# Designing a minibinder against BetI

The target is the HTH-type transcriptional regulator BetI from Rhizobium meliloti.

Target sequence: MPKVGMEPVRRKALVDAALRVIGDQGTLAVTMSEIARTAGVSPALAHHYFGSKEQLLIATIRSLLGKLRDDAVAAMKAAATPRERVSALIRVSFRADQFAPETVAAWLAFYSEAQRSEEVRRLLVIYARRLRSNLLVGLRALCPADDAERIAEGAAAMIDGLYIRQSLKSAPISIEASVALTEDYVNAHLRANGDGKYPSPRV

Starting binder: MTEQEVLEIFAEVETAEEMIKALKKIIEKGDKVNPQIVVDNALYLLALEDDEDTKKKLKKALNEFLKANGKKPLKF

Here is the predicted structure of the unmutated complex.
């Protein structure tokens, strides 16, 4: 077990501060000193914990992915039906902390960085694949496998698009509207395939 | 174990330790599952794991799964 003490608290404070600073500036071109000051931690101690700004930024992405994992697992466990599982994942993506302006801006910055950082790209690709896998849990029970794949990809793309659009507006799109748009997309495609005939899953 | 059952297991797996147990179960059952689904979910938890010993165990379990499915091991 890792040792308990001030290091986990200070590492978390640095990660939280990194998210805020990146989100406020809309870029990863922030400094370790800015992040450390925001966290109430000396730059020297920040370098001790993470070694470099790049490692802290990677830890920040990992922190967001961990929060999403925890929220998704809890939501999936609580959902009683396949359709509720899909809705639960949509709602996780648009929870207030995930759809907060600074978090949305940080995601945009990470997507931009993925164009020139293989390490960032790999983390975002891994998340995209995890989200698709989770959506398939519900969708594969609701429609044929090929349709489920297309709906999962489309729903994930709509979530991404709503994040992008949220980042462009001074008056943010509401959580309720974002959930409703994504739900409507899923429902429309389930209805389009709902002539009453679905191939059985592999028997 | 069906692919749907594997998807449902992974949706509720929260830790690398839980993933290691799930991988061993999948290997034991010998079920036909798309290896990419297994790899994607294991890599997600590997990326989030901080403990070096647990990371080593998950990497090993994942490569054992790949070998059992006739795939080349991942280079970590």
């Amino acid at each position: 077990m890792p040792k308990v003490g001030m290091e986990p608290v200070r590492r978390k404070a640095l990660v939280d501060a990194a998210l805020r600073v990146i989100g406020d500036q809309g870029t990863l071109a922030v400094t370790m000193s800015e992040i450390a000051r925001t966290a109430g931690v000396s730059p020297a101690l920040a370098h001790h914990y993470f070694g470099s700004k790049e490692q802290l930024l990677i830890a920040t992405i990992r922190s967001l992915l961990g929060k999403l994992r925890d929220d998704a697992v809890a939501a999936m466990k609580a959902a009683a039906t396949p359709r509720e599982r899909v809705s639960a994942l949509i709602r996780v993506s648009f929870r207030a902390d995930q759809f907060a302006p600074e978090t949305v801006a940080a995601w945009l910055a990470f997507y931009s960085e993925a164009q020139r950082s293989e390490e960032v790209r790999r983390l975002l690709v891994i998340y995209a694949r995890r989200l698709r896998s989770n959506l398939l849990v519900g969708l594969r029970a609701l429609c044929p496998a090929d349709d489920a794949e297309r709906i999962a990809e489309g729903a994930a793309a709509m979530i991404d698009g709503l994040y992008i659009r949220q980042s462009l507006k001074s008056a943010p799109i509401s959580i309720e509207a974002s959930v409703a748009l994504t739900e409507d997309y899923v429902n429309a495609h389930l209805r389009a395939n709902g002539d009453g005939k679905y191939p059985s899953p592999r028997v | 174990m069906t692919e749907q059952e594997v998807l449902e297991i992974f949706a509720e797996v929260e830790t690398a330790e839980e993933m290691i147990k799930a991988l061993k179960k999948i290997i034991e059952k010998g079920d036909k599952v798309n290896p990419q689904i297994v790899v994607d979910n294991a890599l997600y938890l590997l990326a989030l794991e901080d403990d070096e010993d647990t990371k080593k165990k998950l990497k090993k379990a994942l490569n054992e799964f790949l070998k059992a499915n006739g795939k080349k091991p991942l280079k970590f």

All structures and binding effects here are computed, not measured.

## Trial 1

Q: In the starting design, our first baseline, D40 and D50 form salt bridges with target R129 and R62 respectively, while L48 rests against target R62, L65, G66 and R69. Could D40Y, L48E and D50E give the binder a tighter hold?

A: No, the predicted hold is far looser, and no reliable binding position emerges. Removing an acid near R129 and putting a charge in leucine's place are both plausible causes.

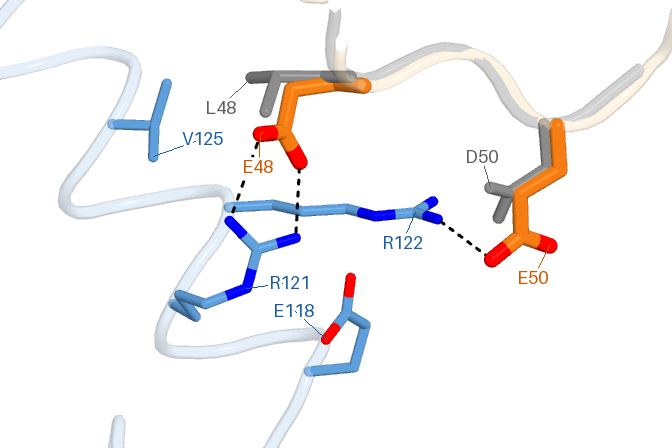
L48E and D50E near target E118, R121, R122 and V125, with the old binder overlaid on the new pose, old side chains gray, new ones orange and target residues blue. The close-ups each come from a single predicted structure, whose polar contacts are dashed; a bond that most other predictions lack is treated as absent in the text.

## Trial 2

Q: Binder L43 lies against target I126, and binder D50 pairs with target R62. Is the combined effect of L43Y and D50H on affinity enhancing, neutral or detrimental?

A: Strongly detrimental, by prediction. Y43 only grazes I126 and H50 finds no lasting partner, although binder L7 gains target R140. The lost salt bridge and poorer packing may both contribute.

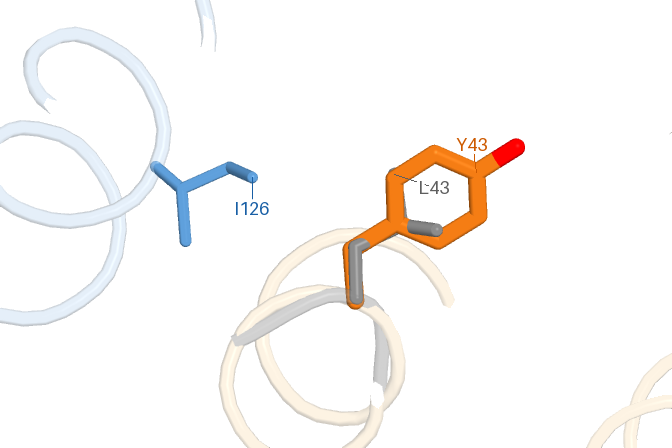
L43Y beside target I126.

## Trial 3

Q: Binder L7 touches target S133, L136 and V137. Binder Y44 nestles among target L65, R69, I126, Y127 and R130, hydrogen-bonding to the L65 backbone. Do L7M and Y44N weaken the interaction?

A: Yes, the modelled interaction is much weaker, and the binder sits differently. M7 meets target M76 and V137, while N44 hydrogen-bonds to target S133 and the R129 backbone. Asparagine is probably too small and polar to replace the ring, though L7M may share the blame.

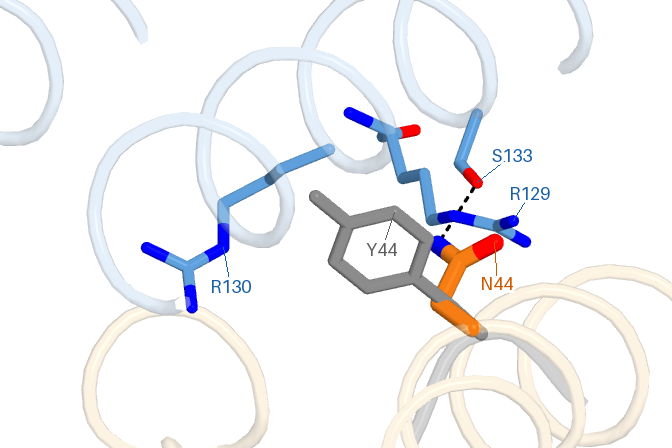
Y44N with target R129, R130 and S133, the old binder overlaid on the new pose.

## Trial 4

Q: Binder E12 leans on target K77, and the backbone of binder A47 hydrogen-bonds to target R62. Could E12W and A47E tighten the hold?

A: No, a far looser hold is expected. The binder's placement becomes uncertain, so contacts cannot tell us whether the added bulk or the added charge is responsible.

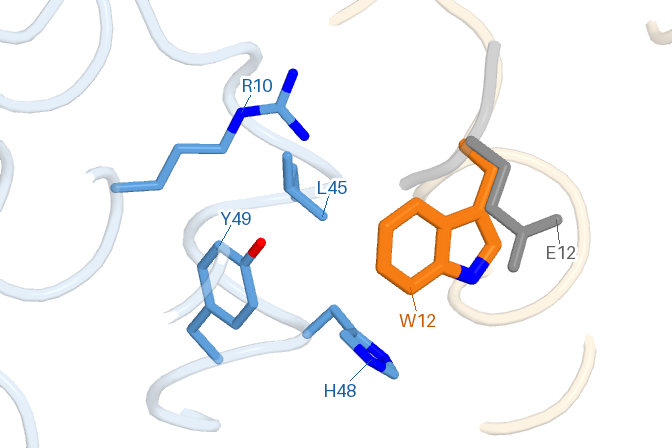
E12W with target R10, L45, H48 and Y49, the old binder overlaid on the new pose.

## Trial 5

Q: L48, in the binder's third helix, contacts target R62, L65, G66 and R69. How would you classify L48E alone: enhancing, neutral or detrimental?

A: Detrimental, with a large predicted loss and no dependable pose. Despite the nearby arginines, this spot seems to need a nonpolar side chain against L65 and the arginines' hydrocarbon stems. This swap alone could account for trial 1.

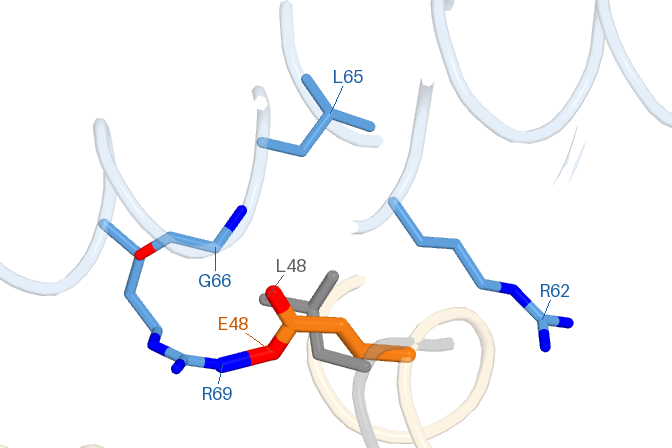
L48E with target R62, L65, G66 and R69.

## Trial 6

Q: Binder L7 sits against target S133, L136 and V137, and binder D50 pairs with target R62. Do L7R and D50Y weaken the interaction?

A: Yes, predicted binding drops sharply, leaving no trustworthy pose. Possibly arginine suits the nonpolar patch poorly, and tyrosine cannot replace the charge pairing with R62.

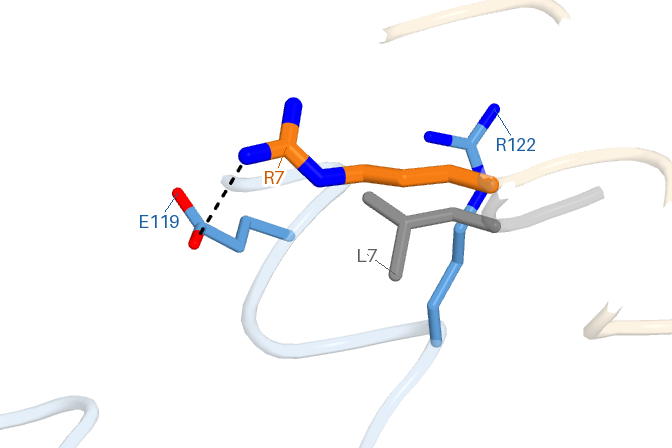
L7R with target E119 and R122, the old binder overlaid on the new pose.

## Trial 7

Q: E3, in the binder's first helix, makes a salt bridge with target R140. Could E3Q give a tighter hold?

A: No, the computed hold stays similar, so the baseline stands. Q3 only brushes R140. Binder A11 gains target V137, while binder Y44 loses target Y127. This salt bridge appears dispensable, perhaps because water competes for it.

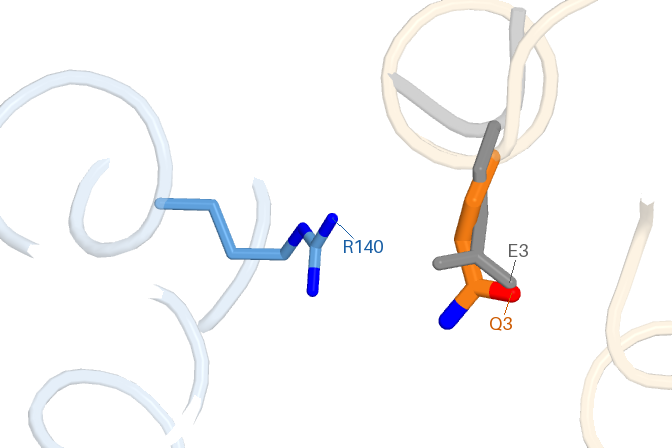
E3Q beside target R140.

## Trial 8

Q: Binder E12 touches target K77, and binder N41 hydrogen-bonds to target R130 and S133. Are E12D and N41I together enhancing, neutral or detrimental?

A: Detrimental to predicted affinity. D12 still touches K77, but I41 rests on R130 without either hydrogen bond, and binder Y44 loses its packing against target L65. The missing hydrogen bonds are a likely cause, though N41I is not tested alone.

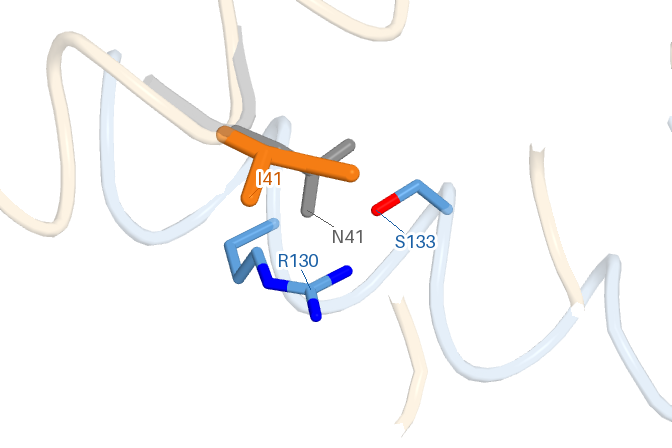
N41I with target R130 and S133.

## Trial 9

Q: Binder E3 pairs with target R140, binder L45 skims target R69, and binder L48 covers the patch around target L65. Do E3Q, L45W and L48D weaken the interaction?

A: Yes, it is predicted to weaken greatly, with no convincing pose. E3Q alone is neutral and L48E is damaging, so suspicion falls on another acid at position 48, although tryptophan's bulk may also matter.

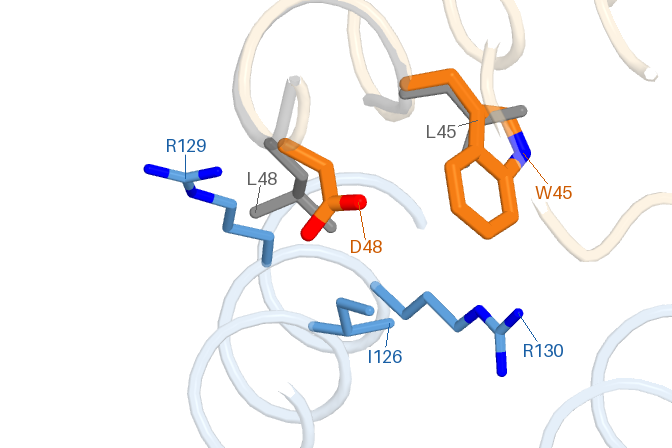
L48D and L45W with target I126, R129 and R130, the old binder overlaid on the new pose.

## Trial 10

Q: Binder Y44 hydrogen-bonds to the backbone of target L65 and lies among target L65, R69, I126, Y127 and R130. Could Y44F, which removes its hydroxyl, tighten the hold?

A: Yes, the predicted hold is far tighter, and Y44F enters the baseline. F44 keeps R69, I126, Y127 and R130. Binder L7 gains target R140, while binder L48 loses target G66. Burying the hydroxyl may cost more than its hydrogen bond repays, making a plain ring the better fit.

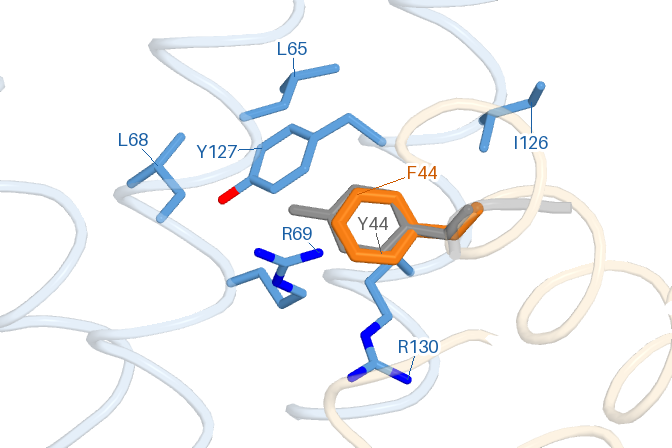
Y44F among target L65, R69, I126, Y127 and R130.

## Trial 11

Q: I37, in the binder's third helix, has only glancing contact with target S133 and R140. Is I37E enhancing, neutral or detrimental?

A: Detrimental, as modelled. E37 gains a salt bridge to target R132 and a hydrogen bond to S133. Among other shifts, however, binder L43 loses target I126 and binder E49 loses its backbone bond to target R62. The new polar contacts may not repay those losses and the cost of stripping water from glutamate.

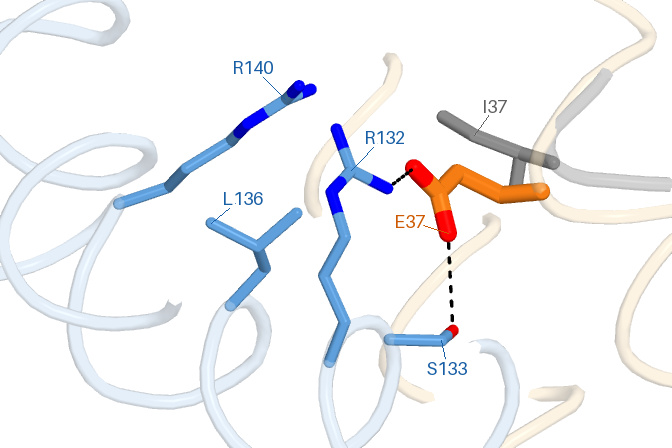
I37E with target R132, S133, L136 and R140.

## Trial 12

Q: In a binder loop, the backbones of V13 and E14 hydrogen-bond to target R130 and R69 respectively. E14 also touches target V73 and lies near target D70. Do V13A and E14K weaken the interaction?

A: No, the predicted interaction tightens slightly, and both swaps join the baseline. K14 keeps the R69 and V73 contacts, while A13 loses R130 and just reaches V73. Binder E8 and E12 now engage target R85. Relieving repulsion from D70 is a plausible benefit, but neither swap is isolated.

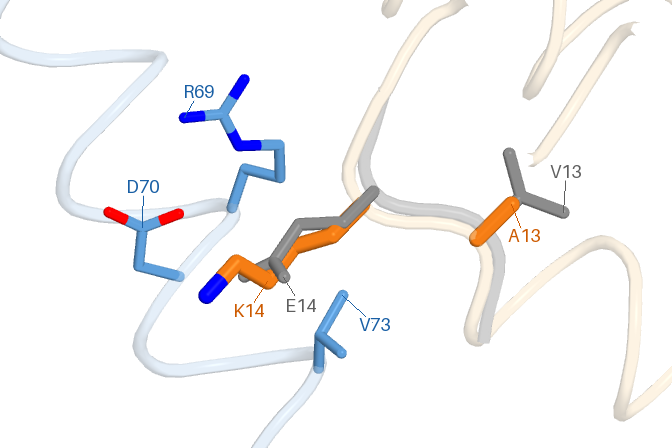
E14K and V13A with target R69, D70 and V73.

## Trial 13

Q: Binder A11 touches target M76, and binder E12 touches target K77 and pairs with target R85. Binder I37 now lies on target S133, L136 and V137. Could A11L, E12V and I37Y give a tighter hold?

A: No, the expected hold is similar, and the baseline stays. L11 adds target R85, N134 and V137, Y37 trades S133 for target R140, and V12 keeps K77 but loses the salt bridge. Extra packing may simply offset that loss.

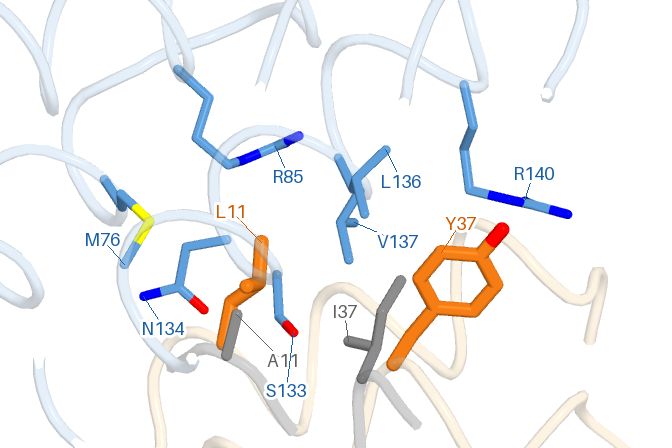
A11L and I37Y with target M76, R85, N134, L136, V137 and R140.

## Trial 14

Q: Binder N34, in a loop, grazes target R140, while binder P35 and K71 have no persistent target contact. Classify N34H, P35A and K71E together: enhancing, neutral or detrimental?

A: Slightly enhancing in the prediction, and all three are carried forward. H34 settles against R140, while A35 and E71 still lack steady partners. The gain could come from histidine's packing, a less constrained backbone or added negative charge facing an arginine-rich target.

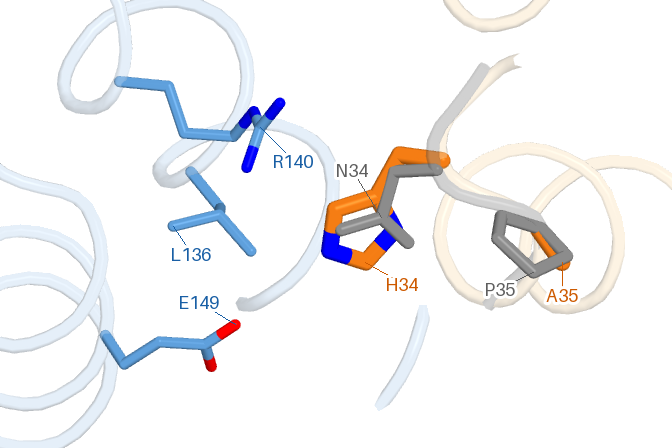
N34H and P35A with target L136, R140 and E149.

## Trial 15

Q: Binder E3 and E8 form salt bridges with target R140 and R85 respectively, and binder Q36 lightly touches target R129 and S133. Do E3T, E8D and Q36Y weaken the interaction?

A: Yes, computed binding is far weaker, and the pose shifts. T3 meets R85, D8 pairs with target K77, and Y36 engages target S133, L136, V137 and R140. Binder Q4 and L7 lose V137, suggesting that the new contacts come at the price of displacing the first helix.

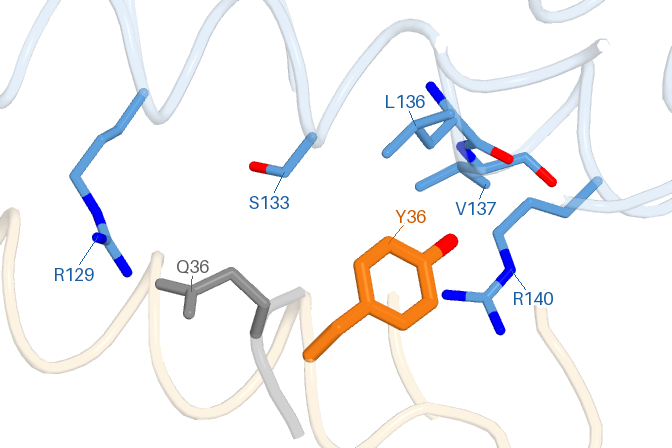
Q36Y with target R129, S133, L136, V137 and R140.

## Trial 16

Q: Binder E12 touches target K77 and pairs with target R85, while binder I37 covers target S133, L136 and V137. Could E12Y and I37N tighten the hold?

A: No, the modelled hold is much looser. Y12 lies on target M76 and K77 without the salt bridge. N37 hydrogen-bonds to target S133 and N134 but leaves L136, and binder E3 and Q4 lose their bonds to target R140 and V137. The new hydrogen bonds seem a poor exchange for the original packing and charge pairs.

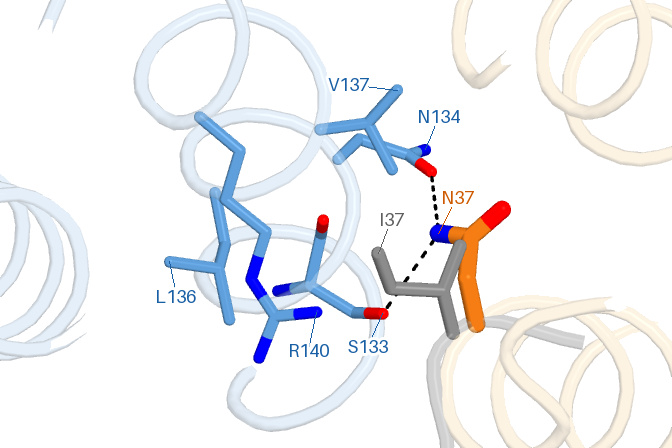
I37N with target S133, N134, L136 and V137.

## Trial 17

Q: Binder F44 is surrounded by target L65, R69, I126, Y127 and R130. Is the effect of F44E enhancing, neutral or detrimental?

A: Detrimental to computed affinity. E44 forms salt bridges with both arginines but loses L65 and Y127, and binder N41 loses its hydrogen bonds to target R130 and N134. Filling this pocket with a nonpolar ring apparently matters more than pairing with its charges.

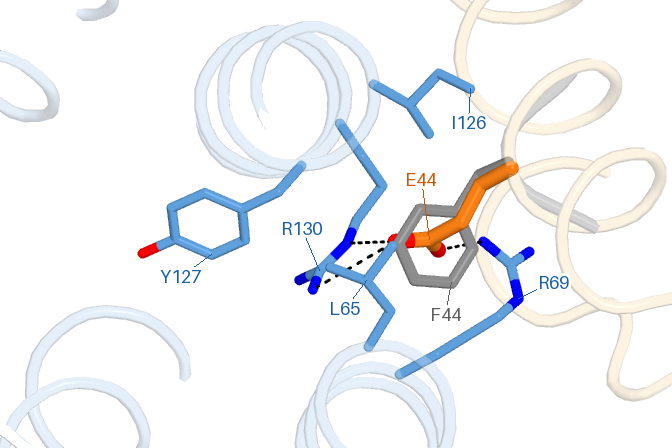
F44E among target L65, R69, I126, Y127 and R130.

## Trial 18

Q: Binder I37 rests on target S133, L136 and V137. Binder L48 contacts target R62, L65 and R69, and its backbone bonds to R62. Do I37H and L48W weaken the interaction?

A: Yes, a large weakening is predicted. H37 loses L136, and W48 reaches target L123 but leaves R69. Binder F44 also loses L65, and binder E3 its salt bridge. Tryptophan may be too bulky or histidine too polar; this trial cannot separate the two.

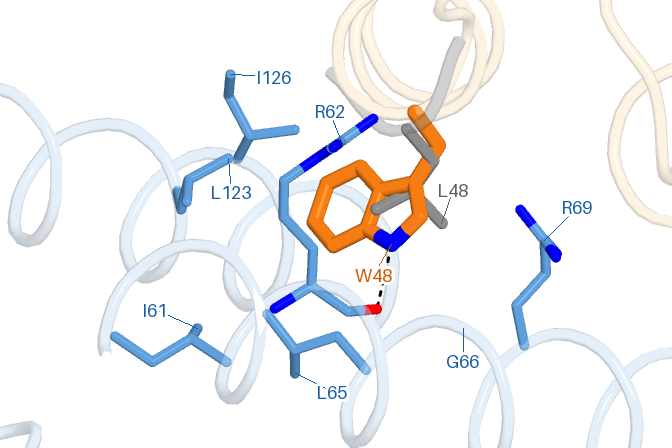
L48W with target R62, L65, R69 and L123.

## Trial 19

Q: A35, at the start of the binder's third helix, makes no sustained contact with the target. Could A35P, restoring the original residue, give a tighter hold?

A: No, the predicted hold is looser, so alanine stays. P35 has no steady partner either, and contacts do not explain the result. Proline's rigid ring may alter how the helix or the preceding loop sits, and its removal plausibly contributes to the gain in trial 14.

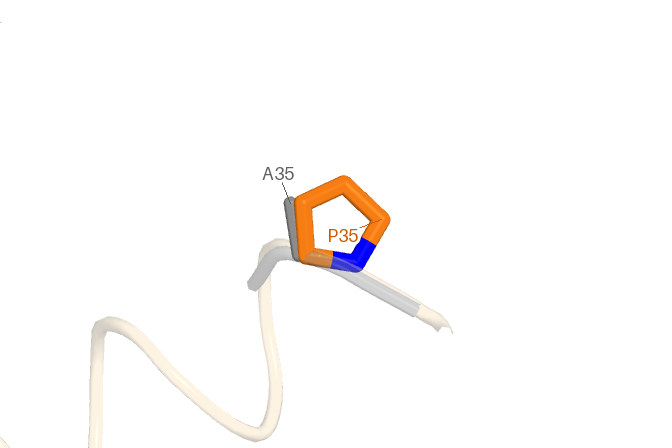
A35P, with no target residue close enough to draw.

## The final design

The best design is the baseline from trial 14, carrying V13A, E14K, N34H, P35A, Y44F and K71E. It is predicted to bind far better than the start, with a confidently modelled interface.

Final binder: MTEQEVLEIFAEAKTAEEMIKALKKIIEKGDKVHAQIVVDNALFLLALEDDEDTKKKLKKALNEFLKANGEKPLKF

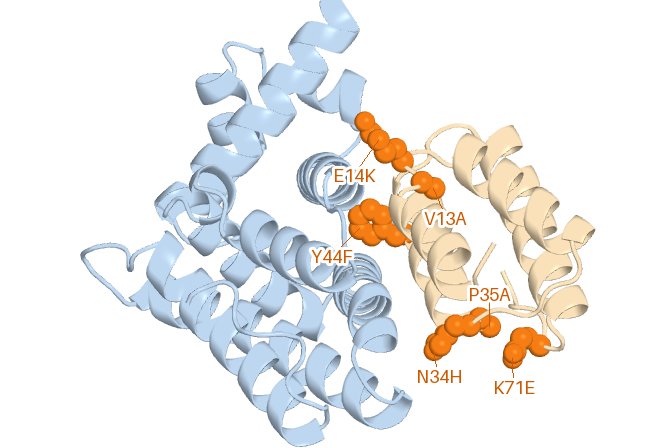
The final complex, with the target pale blue, the binder pale orange and side chains that differ from the start as orange spheres.

## What BetI wants from a binder

The predictions favor nonpolar anchors on the binder's third helix. Phenylalanine at 44 suits the pocket formed by target L65, R69, I126, Y127 and R130 better than tyrosine or glutamate. Leucine at 48 covers target R62 and L65, and isoleucine at 37 covers target L136 and V137.

Around these anchors, the favored designs keep binder N41 for hydrogen bonds, D40 beside target R129, D50 paired with target R62, and E8 and E12 paired with target R85. They also place binder L7 on target V137, K14 near target D70 and H34 against target R140. Evidence for these choices comes only from combined swaps. Single swaps favor alanine over proline at binder position 35 and suggest that the charge at position 3 is optional.

Above all, the predictions argue against acids at binder positions 37, 44 and 48. Although the target site is rich in arginine, each of these positions fares better with a nonpolar side chain, even where an acid gains a salt bridge.